Interviewer: Which surface of the target does the binder cover?

Designer: A patch of strands, with neighbouring loops and a little helix, where hydrophobic side chains lie among charged ones. The target is a Rieske domain-containing protein from an Ignavibacteria bacterium, and the binder is a nanobody. Every structure and outcome here is computed rather than measured, so real binding may differ.

Interviewer: The target sequence is: MSSVENFVKICKVSDLPERKGVRVEIEEHDLAIFKIGTEIFVISNICPHNHTSQMFNGHLNNYSISCPVHGWIFDLRTGKTLSNNSNIKTYEIKIEDDYLFVKLPKSYYKW

The starting nanobody, our first reference, is: QVQLVESGGGLVQPGRSLRLSCAASGYDGIILRMAWYRQAPGKQRELVASIYLSGSADYADSVKGRFTISRDNGKNTVYLQMNSLKPEDTAVYYCNVFLTNYWGQGTQVTVSS

Predicted starting complex, target first:
Amino acid sequence: MSSVENFVKICKVSDLPERKGVRVEIEEHDLAIFKIGTEIFVISNICPHNHTSQMFNGHLNNYSISCPVHGWIFDLRTGKTLSNNSNIKTYEIKIEDDYLFVKLPKSYYKW
Amino acid sequence: QVQLVESGGGLVQPGRSLRLSCAASGYDGIILRMAWYRQAPGKQRELVASIYLSGSADYADSVKGRFTISRDNGKNTVYLQMNSLKPEDTAVYYCNVFLTNYWGQGTQVTVSS
């Protein structure tokens, strides 16, 4: 059974801090947003190693983000780990008129 | 622990004004977007207005031109100025850190002659 996905308007790109993660929670989705220059990346805020909601507080080095709890490192562009097969989910985005949209499954029981 | 404390609700006559306030505390990080929702009896909760960190705002069509949302980033406080109130504005108004499950307790606004 396939879910219906749609873009959700999140925030203004100009409001995002440079190279500092911002947490966004929408329904069951816990997200971390990173701005690097003109590029925006959205990943799960939940580290797959220990299921903590701390990726937005991770340490950024180029396009790599490390979980602050146990130091697992992921590529923001692909979600791939550097040392094992436990990847982190990445999310499709679009930017329109300085607004960031993220593609998420539509919830029929919430707004 | 995140707390949202709402105030300013009450009973007013049609055509009058109220100003709602909501102070947020304990939130870890930047609050990118704050929102006011409302829920009338027997209806679904609906977005009334939201405000971005920069002060830009979105409004429901039913309140455009009558309501103004604003925020004080130094206090993490959001306001809703409600002018030209109508009976259909009667609802419990909720403050929300947008796109989170952090909600205020709600404050009742009743517009009745």
């Amino acid at each position: 059974m396939s879910s219906v996905e749609n873009f959700v308007k999140i925030c203004k790109v100009s409001d995002l801090p440079e190279r500092k993660g911002v947490r966004v929670e929408i329904e069951e989705h816990d997200l971390a947003i990173f701005k690097i220059g003109t590029e925006i990346f959205v990943i799960s805020n939940i580290c797959p190693h220990n299921h903590t909601s701390q990726m937005f507080n991770g340490h950024l080095n180029n396009y790599s983000i490390s979980c602050p709890v146990h130091g697992w490192i992921f590529d923001l562009r692909t979600g791939k780990t550097l040392s094992n097969n436990s990847n982190i989910k990445t999310y499709e985005i679009k930017i329109e008129d300085d607004y960031l949209f993220v593609k998420l499954p539509k919830s029929y029981y919430k707004w | 622990q995140v707390q949202l404390v709402e105030s300013g609700g009450g009973l007013v006559q049609p055509g009058r004004s109220l100003r709602l306030s909501c102070a947020a505390s304990g939130y870890d990080g930047i609050i990118l977007r704050m929102a006011w929702y409302r829920q009338a009896p027997g209806k679904q909760r609906e977005l009334v207005a939201s405000i971005y960190l920069s002060g830009s705002a979105d409004y429901a069509d039913s309140v455009k031109g009558r309501f103004t949302i604003s925020r004080d980033n130094g206090k993490n406080t959001v306001y809703l100025q409600m002018n030209s109130l109508k009976p259909e504005d009667t609802a419990v108004y909720y403050c929300n850190v947008f796109l989170t499950n952090y909600w205020g307790q709600g404050t009742q606004v009743t517009v009745s002659s």

Numbering is sequential along each chain, not by an antibody scheme. What do the binder mutations p.Leu32Asp and p.Leu99Tyr do together?

Designer: In CDR1, Leu32 rests against target Cys11, Asp15, Leu16 and Val22, while Leu99 in CDR3 meets target Ile26. The mutant comes out far behind in the prediction, with no reliable placement. Burying a charge at position 32 is a plausible cause, though neither mutation is isolated.

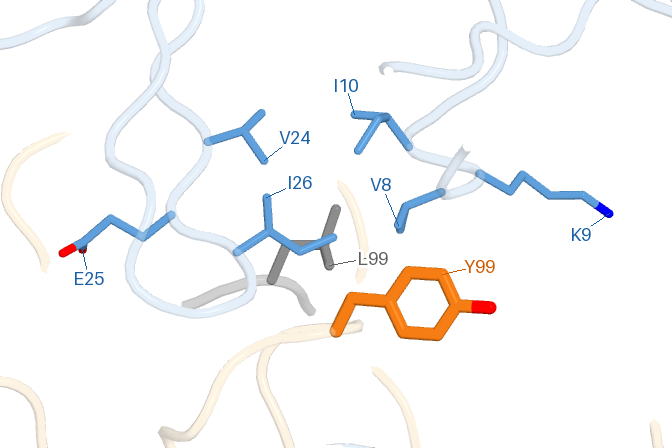
Binder p.Leu99Tyr near target Val24, Glu25 and Ile26, with the old side chain gray, the new one orange and target residues blue. Here and below, any dashes link polar atoms that lie close in one sampled model; only those that persist from model to model count as bonds in the text.

Interviewer: What about p.Leu32Val?

Designer: This shortens the same leucine, and the mutant finishes about level, so the reference stays. Valine touches target Cys11 and Val24. New hydrogen bonds, from binder Asp28 to target Arg23 and Gln54 and from binder Ser54 to target Asp15, may offset the lost packing.

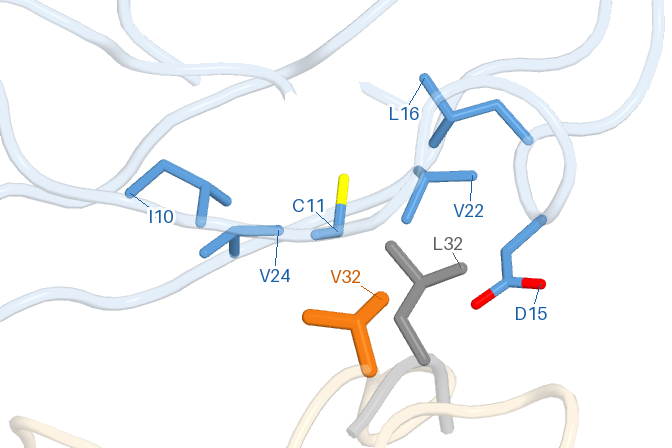
Binder p.Leu32Val near target Cys11, Leu16, Val22 and Val24.

Interviewer: And p.Tyr52Leu, in CDR2?

Designer: The tyrosine lies against target Cys11, Lys12 and Tyr99. This mutant falls far behind, and its position on the target is uncertain. Leucine probably cannot replace the ring's broad, flat surface.

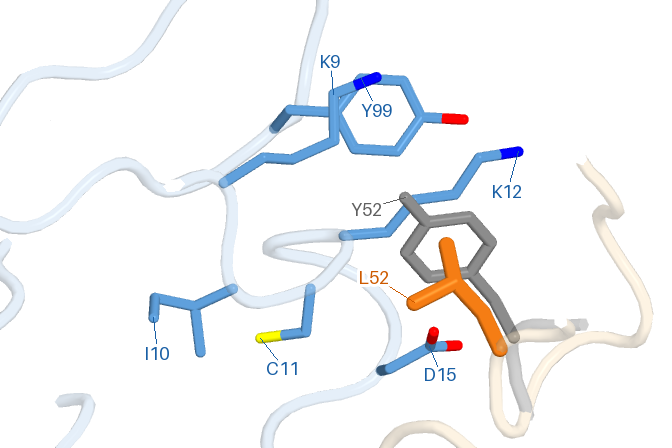
Binder p.Tyr52Leu near target Cys11, Lys12 and Tyr99.

Interviewer: How does p.Tyr52Asp fare with p.Leu53Asn?

Designer: Beside that ring, binder Leu53 touches target Asp15 and hydrogen-bonds to it through its own backbone. The prediction puts the pair far behind, without a convincing complex. Losing the ring may suffice to explain it.

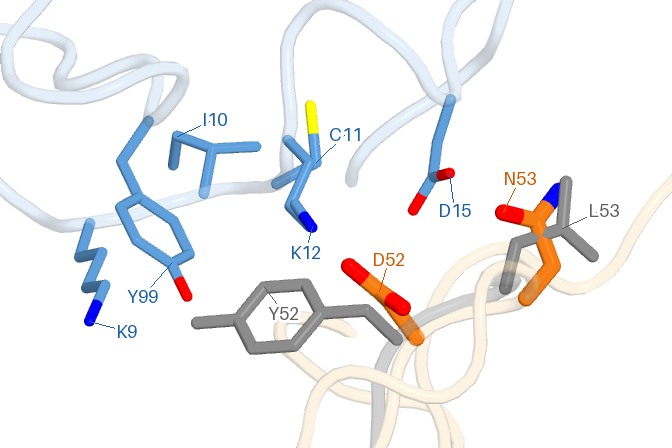
Binder p.Tyr52Asp and p.Leu53Asn, laid onto the reference pose, near target Cys11, Lys12 and Asp15.

Interviewer: What happens with p.Ser56Gly and p.Leu99Val?

Designer: Ser56 in CDR2 hydrogen-bonds to target Lys12, and binder Leu99 contacts target Ile26. The mutant comes out ahead and becomes the reference. Both new residues only graze the target, but binder Ser54 gains hydrogen bonds to target Lys12 and Asp15, and binder Tyr52 reaches target Lys9. Binder Thr100 loses its packing against target Glu25. The smaller side chains may let CDR2 settle better.

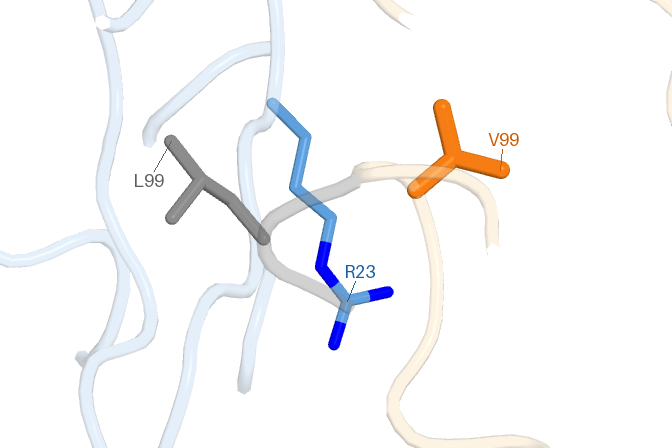
Binder p.Leu99Val near target Arg23, with the old binder laid onto the new pose.

Interviewer: And p.Arg33His with p.Gly55Lys?

Designer: In this reference, Arg33 of CDR1 brushes target Lys9 and Ile10, and the backbone of Gly55 in CDR2 hydrogen-bonds to target Lys12. The mutant lands far behind. The binder shifts: its Leu32 and Tyr52 lose some packing, while its Tyr27 and Tyr102 gain hydrogen bonds. The histidine only skims target Ile10, and the lysine finds no lasting partner. That loop may need glycine's flexibility.

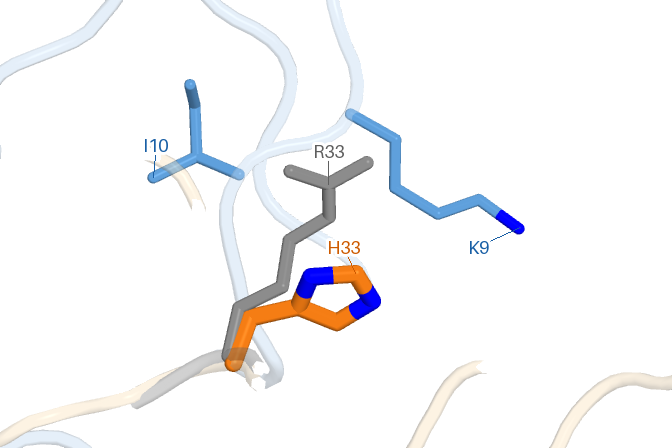
Binder p.Arg33His near target Lys9 and Ile10.

Interviewer: What does p.Asp58Glu do?

Designer: Asp58 in CDR2 touches target Lys9 and forms a salt bridge with it. Glutamate comes out ahead in the prediction and is carried forward. The bridge persists, while binder Tyr52 loses its packing against that lysine. The longer side chain may pair the charges more comfortably, but the contacts alone don't explain the gain.

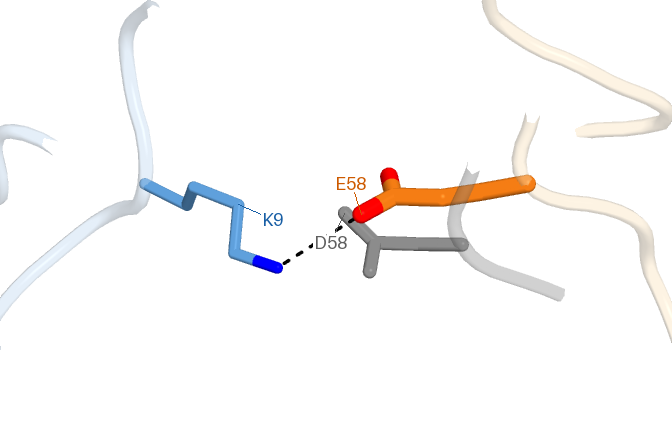
Binder p.Asp58Glu near target Lys9.

Interviewer: What about p.Gly29Ser, p.Tyr52Phe, p.Val99Gly and p.Thr100Ser together?

Designer: Gly29 in CDR1 has no stable contact, binder Tyr52 still meets target Cys11, Lys12 and Tyr99, and both CDR3 residues graze target Glu25. This mutant moves ahead and is the new reference.

Binder Ser29 hydrogen-bonds to the backbone of target Arg23 and nestles against that residue and target Phe56. The phenylalanine keeps the ring's contacts and adds target Lys9. Binder Gly99 bonds backbone to backbone with target Glu27, and binder Ser100 leans on target Glu25. Binder Asp28 gains a salt bridge to target Arg23, though binder Leu32 leaves target Asp15. Closer engagement of the loops probably helps, but no single mutation can take the credit.

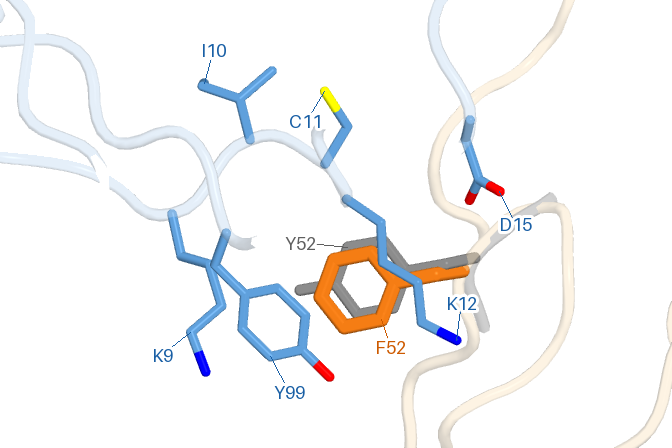
Binder p.Tyr52Phe near target Lys9, Cys11, Lys12 and Tyr99.

Interviewer: And p.Leu32Tyr?

Designer: The leucine now sits against target Cys11, Leu16 and Val22. Tyrosine comes out behind. It keeps those contacts and adds target Asp15, and binder Phe98 meets target Ile26. However, binder Asp28 loses target Phe56, and binder Ser29 loses target Arg23, suggesting that the extra bulk displaces CDR1.

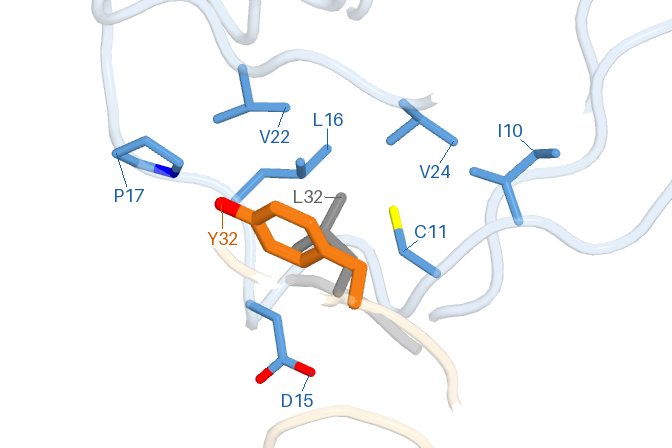
Binder p.Leu32Tyr near target Cys11, Asp15, Leu16 and Val22.

Interviewer: How does p.Arg33Asp fare?

Designer: Here the arginine hydrogen-bonds to the backbone of target Lys9. The mutant drops far behind, with no dependable docking. Aspartate is shorter, oppositely charged and unable to donate that bond from its side chain, any of which could matter.

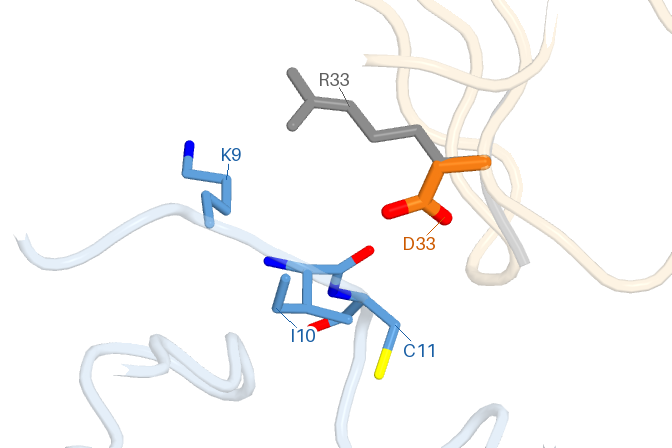
Binder p.Arg33Asp, laid onto the reference pose, near target Lys9, Ile10 and Cys11.

Interviewer: What of p.Ser29Val, p.Phe52Tyr, p.Phe98Tyr and p.Tyr102Trp?

Designer: The serine holds target Arg23 and Phe56, and binder Phe52 covers the patch around target Cys11. In CDR3, Phe98 skims target Val8, Lys9, Glu25 and Ile26, while Tyr102 touches and hydrogen-bonds to target Glu25. The combination ends up far behind. All the new rings make contact, but the valine has no steady partner, and binder Asp28 loses its salt bridge and packing. A loosened CDR1 is the likeliest explanation.

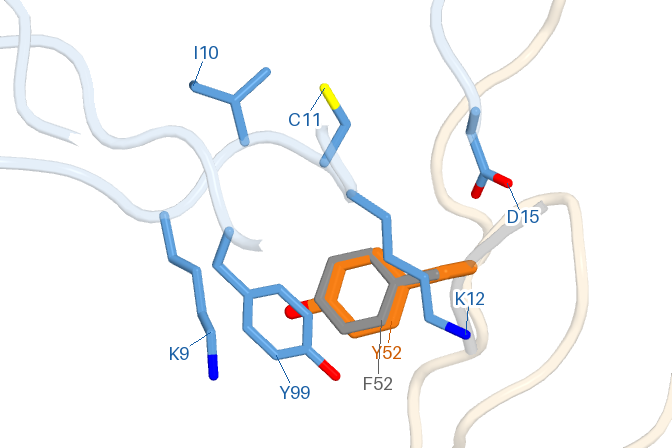
Binder p.Phe52Tyr near target Lys9, Cys11, Lys12 and Tyr99.

Interviewer: And p.Phe52Pro with p.Phe98Pro?

Designer: The first ring lies against target Lys9, Cys11, Lys12 and Tyr99, whereas the second touches the target only lightly. The mutant trails far behind and cannot be placed with confidence. Prolines remove the aromatic surfaces and may distort both loops.

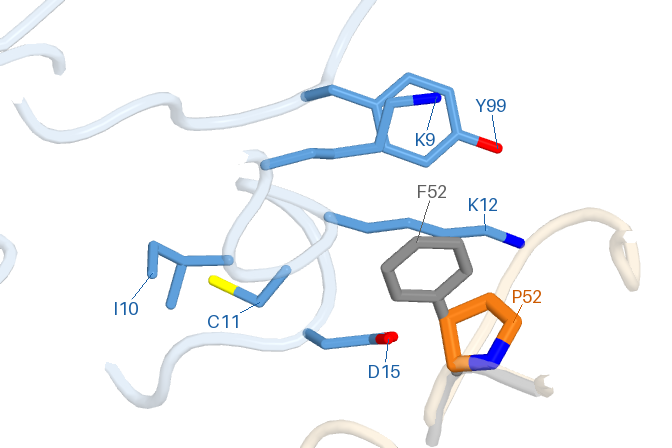
Binder p.Phe52Pro, laid onto the reference pose, near target Cys11, Lys12 and Tyr99.

Interviewer: What follows from p.Ser54Asp and p.Tyr102Phe?

Designer: The serine hydrogen-bonds to target Lys12 and Asp15, the tyrosine to target Glu25. The pair comes out behind in the prediction. The aspartate forms a salt bridge with target Lys12 but sits near the like charge of target Asp15, and the phenylalanine keeps its packing without the hydrogen bond. Binder Gly55 also loses its bond, and binder Ser100 its packing. Repulsion and these losses probably outweigh the bridge.

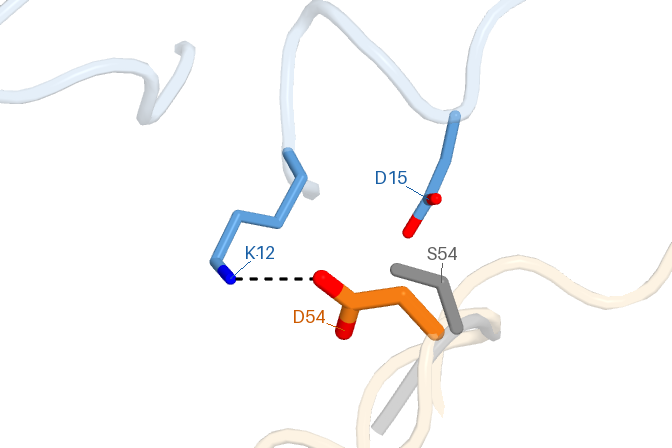
Binder p.Ser54Asp near target Lys12 and Asp15.

Interviewer: How about p.Tyr27Lys with p.Leu53Asp?

Designer: Tyr27 in CDR1 brushes target Arg23, Val24 and Glu25, and binder Leu53 rests on target Asp15. The prediction leaves this mutant far behind, with no settled arrangement. Placing one carboxylate beside another may be responsible.

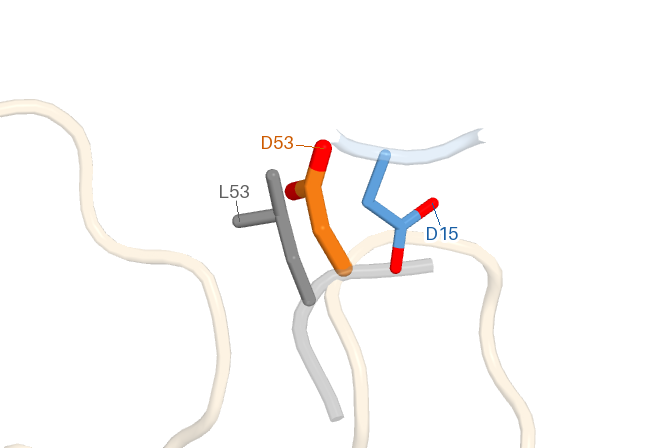
Binder p.Leu53Asp near target Asp15.

Interviewer: And p.Leu32Ile with p.Gly55Ile?

Designer: The leucine contacts target Cys11, Leu16 and Val22, and the glycine's backbone bonds to target Lys12. This mutant is far behind, its placement unresolved. Since similarly branched valine is tolerated at position 32 in the starting design, suspicion falls more on replacing the glycine.

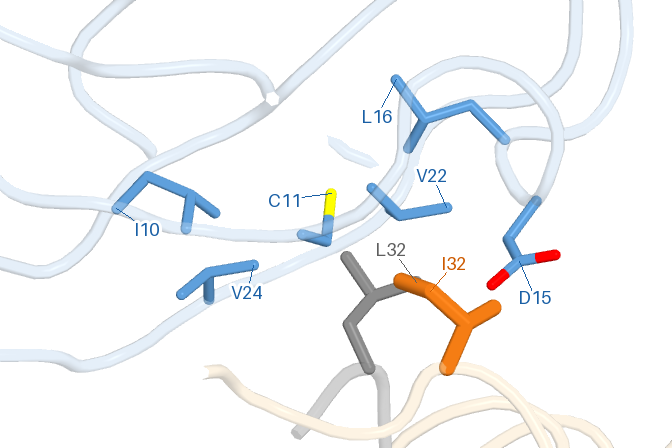
Binder p.Leu32Ile near target Cys11, Leu16 and Val22.

Interviewer: What do p.Phe52Arg and p.Gly99Val do?

Designer: They replace the ring over target Cys11 and the glycine bonded to target Glu27. The mutant comes out far behind, and no trustworthy complex emerges. Earlier references accommodate valine at position 99, so the likelier problem is trading the ring for a positive charge near target Lys9 and Lys12.

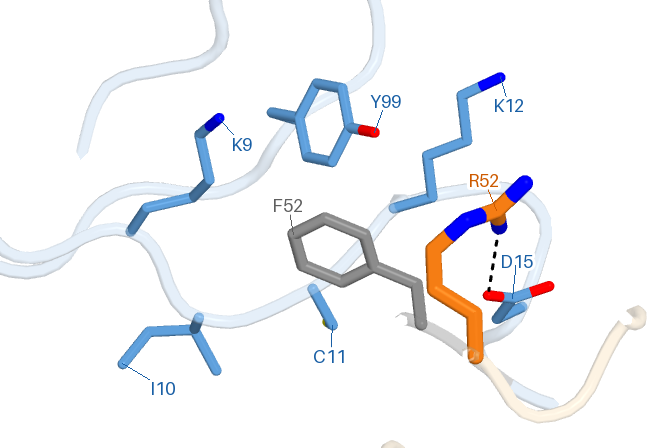
Binder p.Phe52Arg near target Lys9, Cys11, Lys12 and Tyr99.

Interviewer: Which design leads overall?

Designer: The one carrying p.Gly29Ser, p.Tyr52Phe, p.Ser56Gly, p.Asp58Glu, p.Leu99Gly and p.Thr100Ser. It comes out far ahead of the start, with a confidently predicted interface.

Its sequence is: QVQLVESGGGLVQPGRSLRLSCAASGYDSIILRMAWYRQAPGKQRELVASIFLSGGAEYADSVKGRFTISRDNGKNTVYLQMNSLKPEDTAVYYCNVFGSNYWGQGTQVTVSS

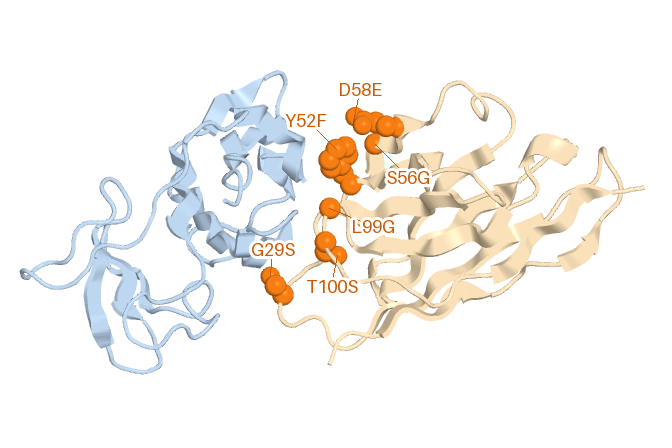
The whole final complex, with the target pale blue, the binder pale orange and side chains that differ from the start as orange spheres.

Interviewer: What does this target want from a binder?

Designer: The predictions favor a hydrophobic centre: an aromatic ring at binder position 52, over target Cys11 and Tyr99, and a modest aliphatic side chain at 32.

Around it, they favor matched polar partners. Binder Arg33 and Glu58 engage the backbone and charge of target Lys9, while binder Ser54 spans target Lys12 and Asp15. Binder Asp28 and Ser29 hold target Arg23 and Phe56. In CDR3, small residues at 99 and 100, along with Tyr102, meet target Glu25 and Glu27.

They disfavor losing the ring at binder position 52, tyrosine at 32 and aspartate at 33. Less certainly, because the evidence comes from combined mutations, they also disfavor acidic side chains at 32, 53 or 54, near target Asp15, and bulky replacements for binder Gly55.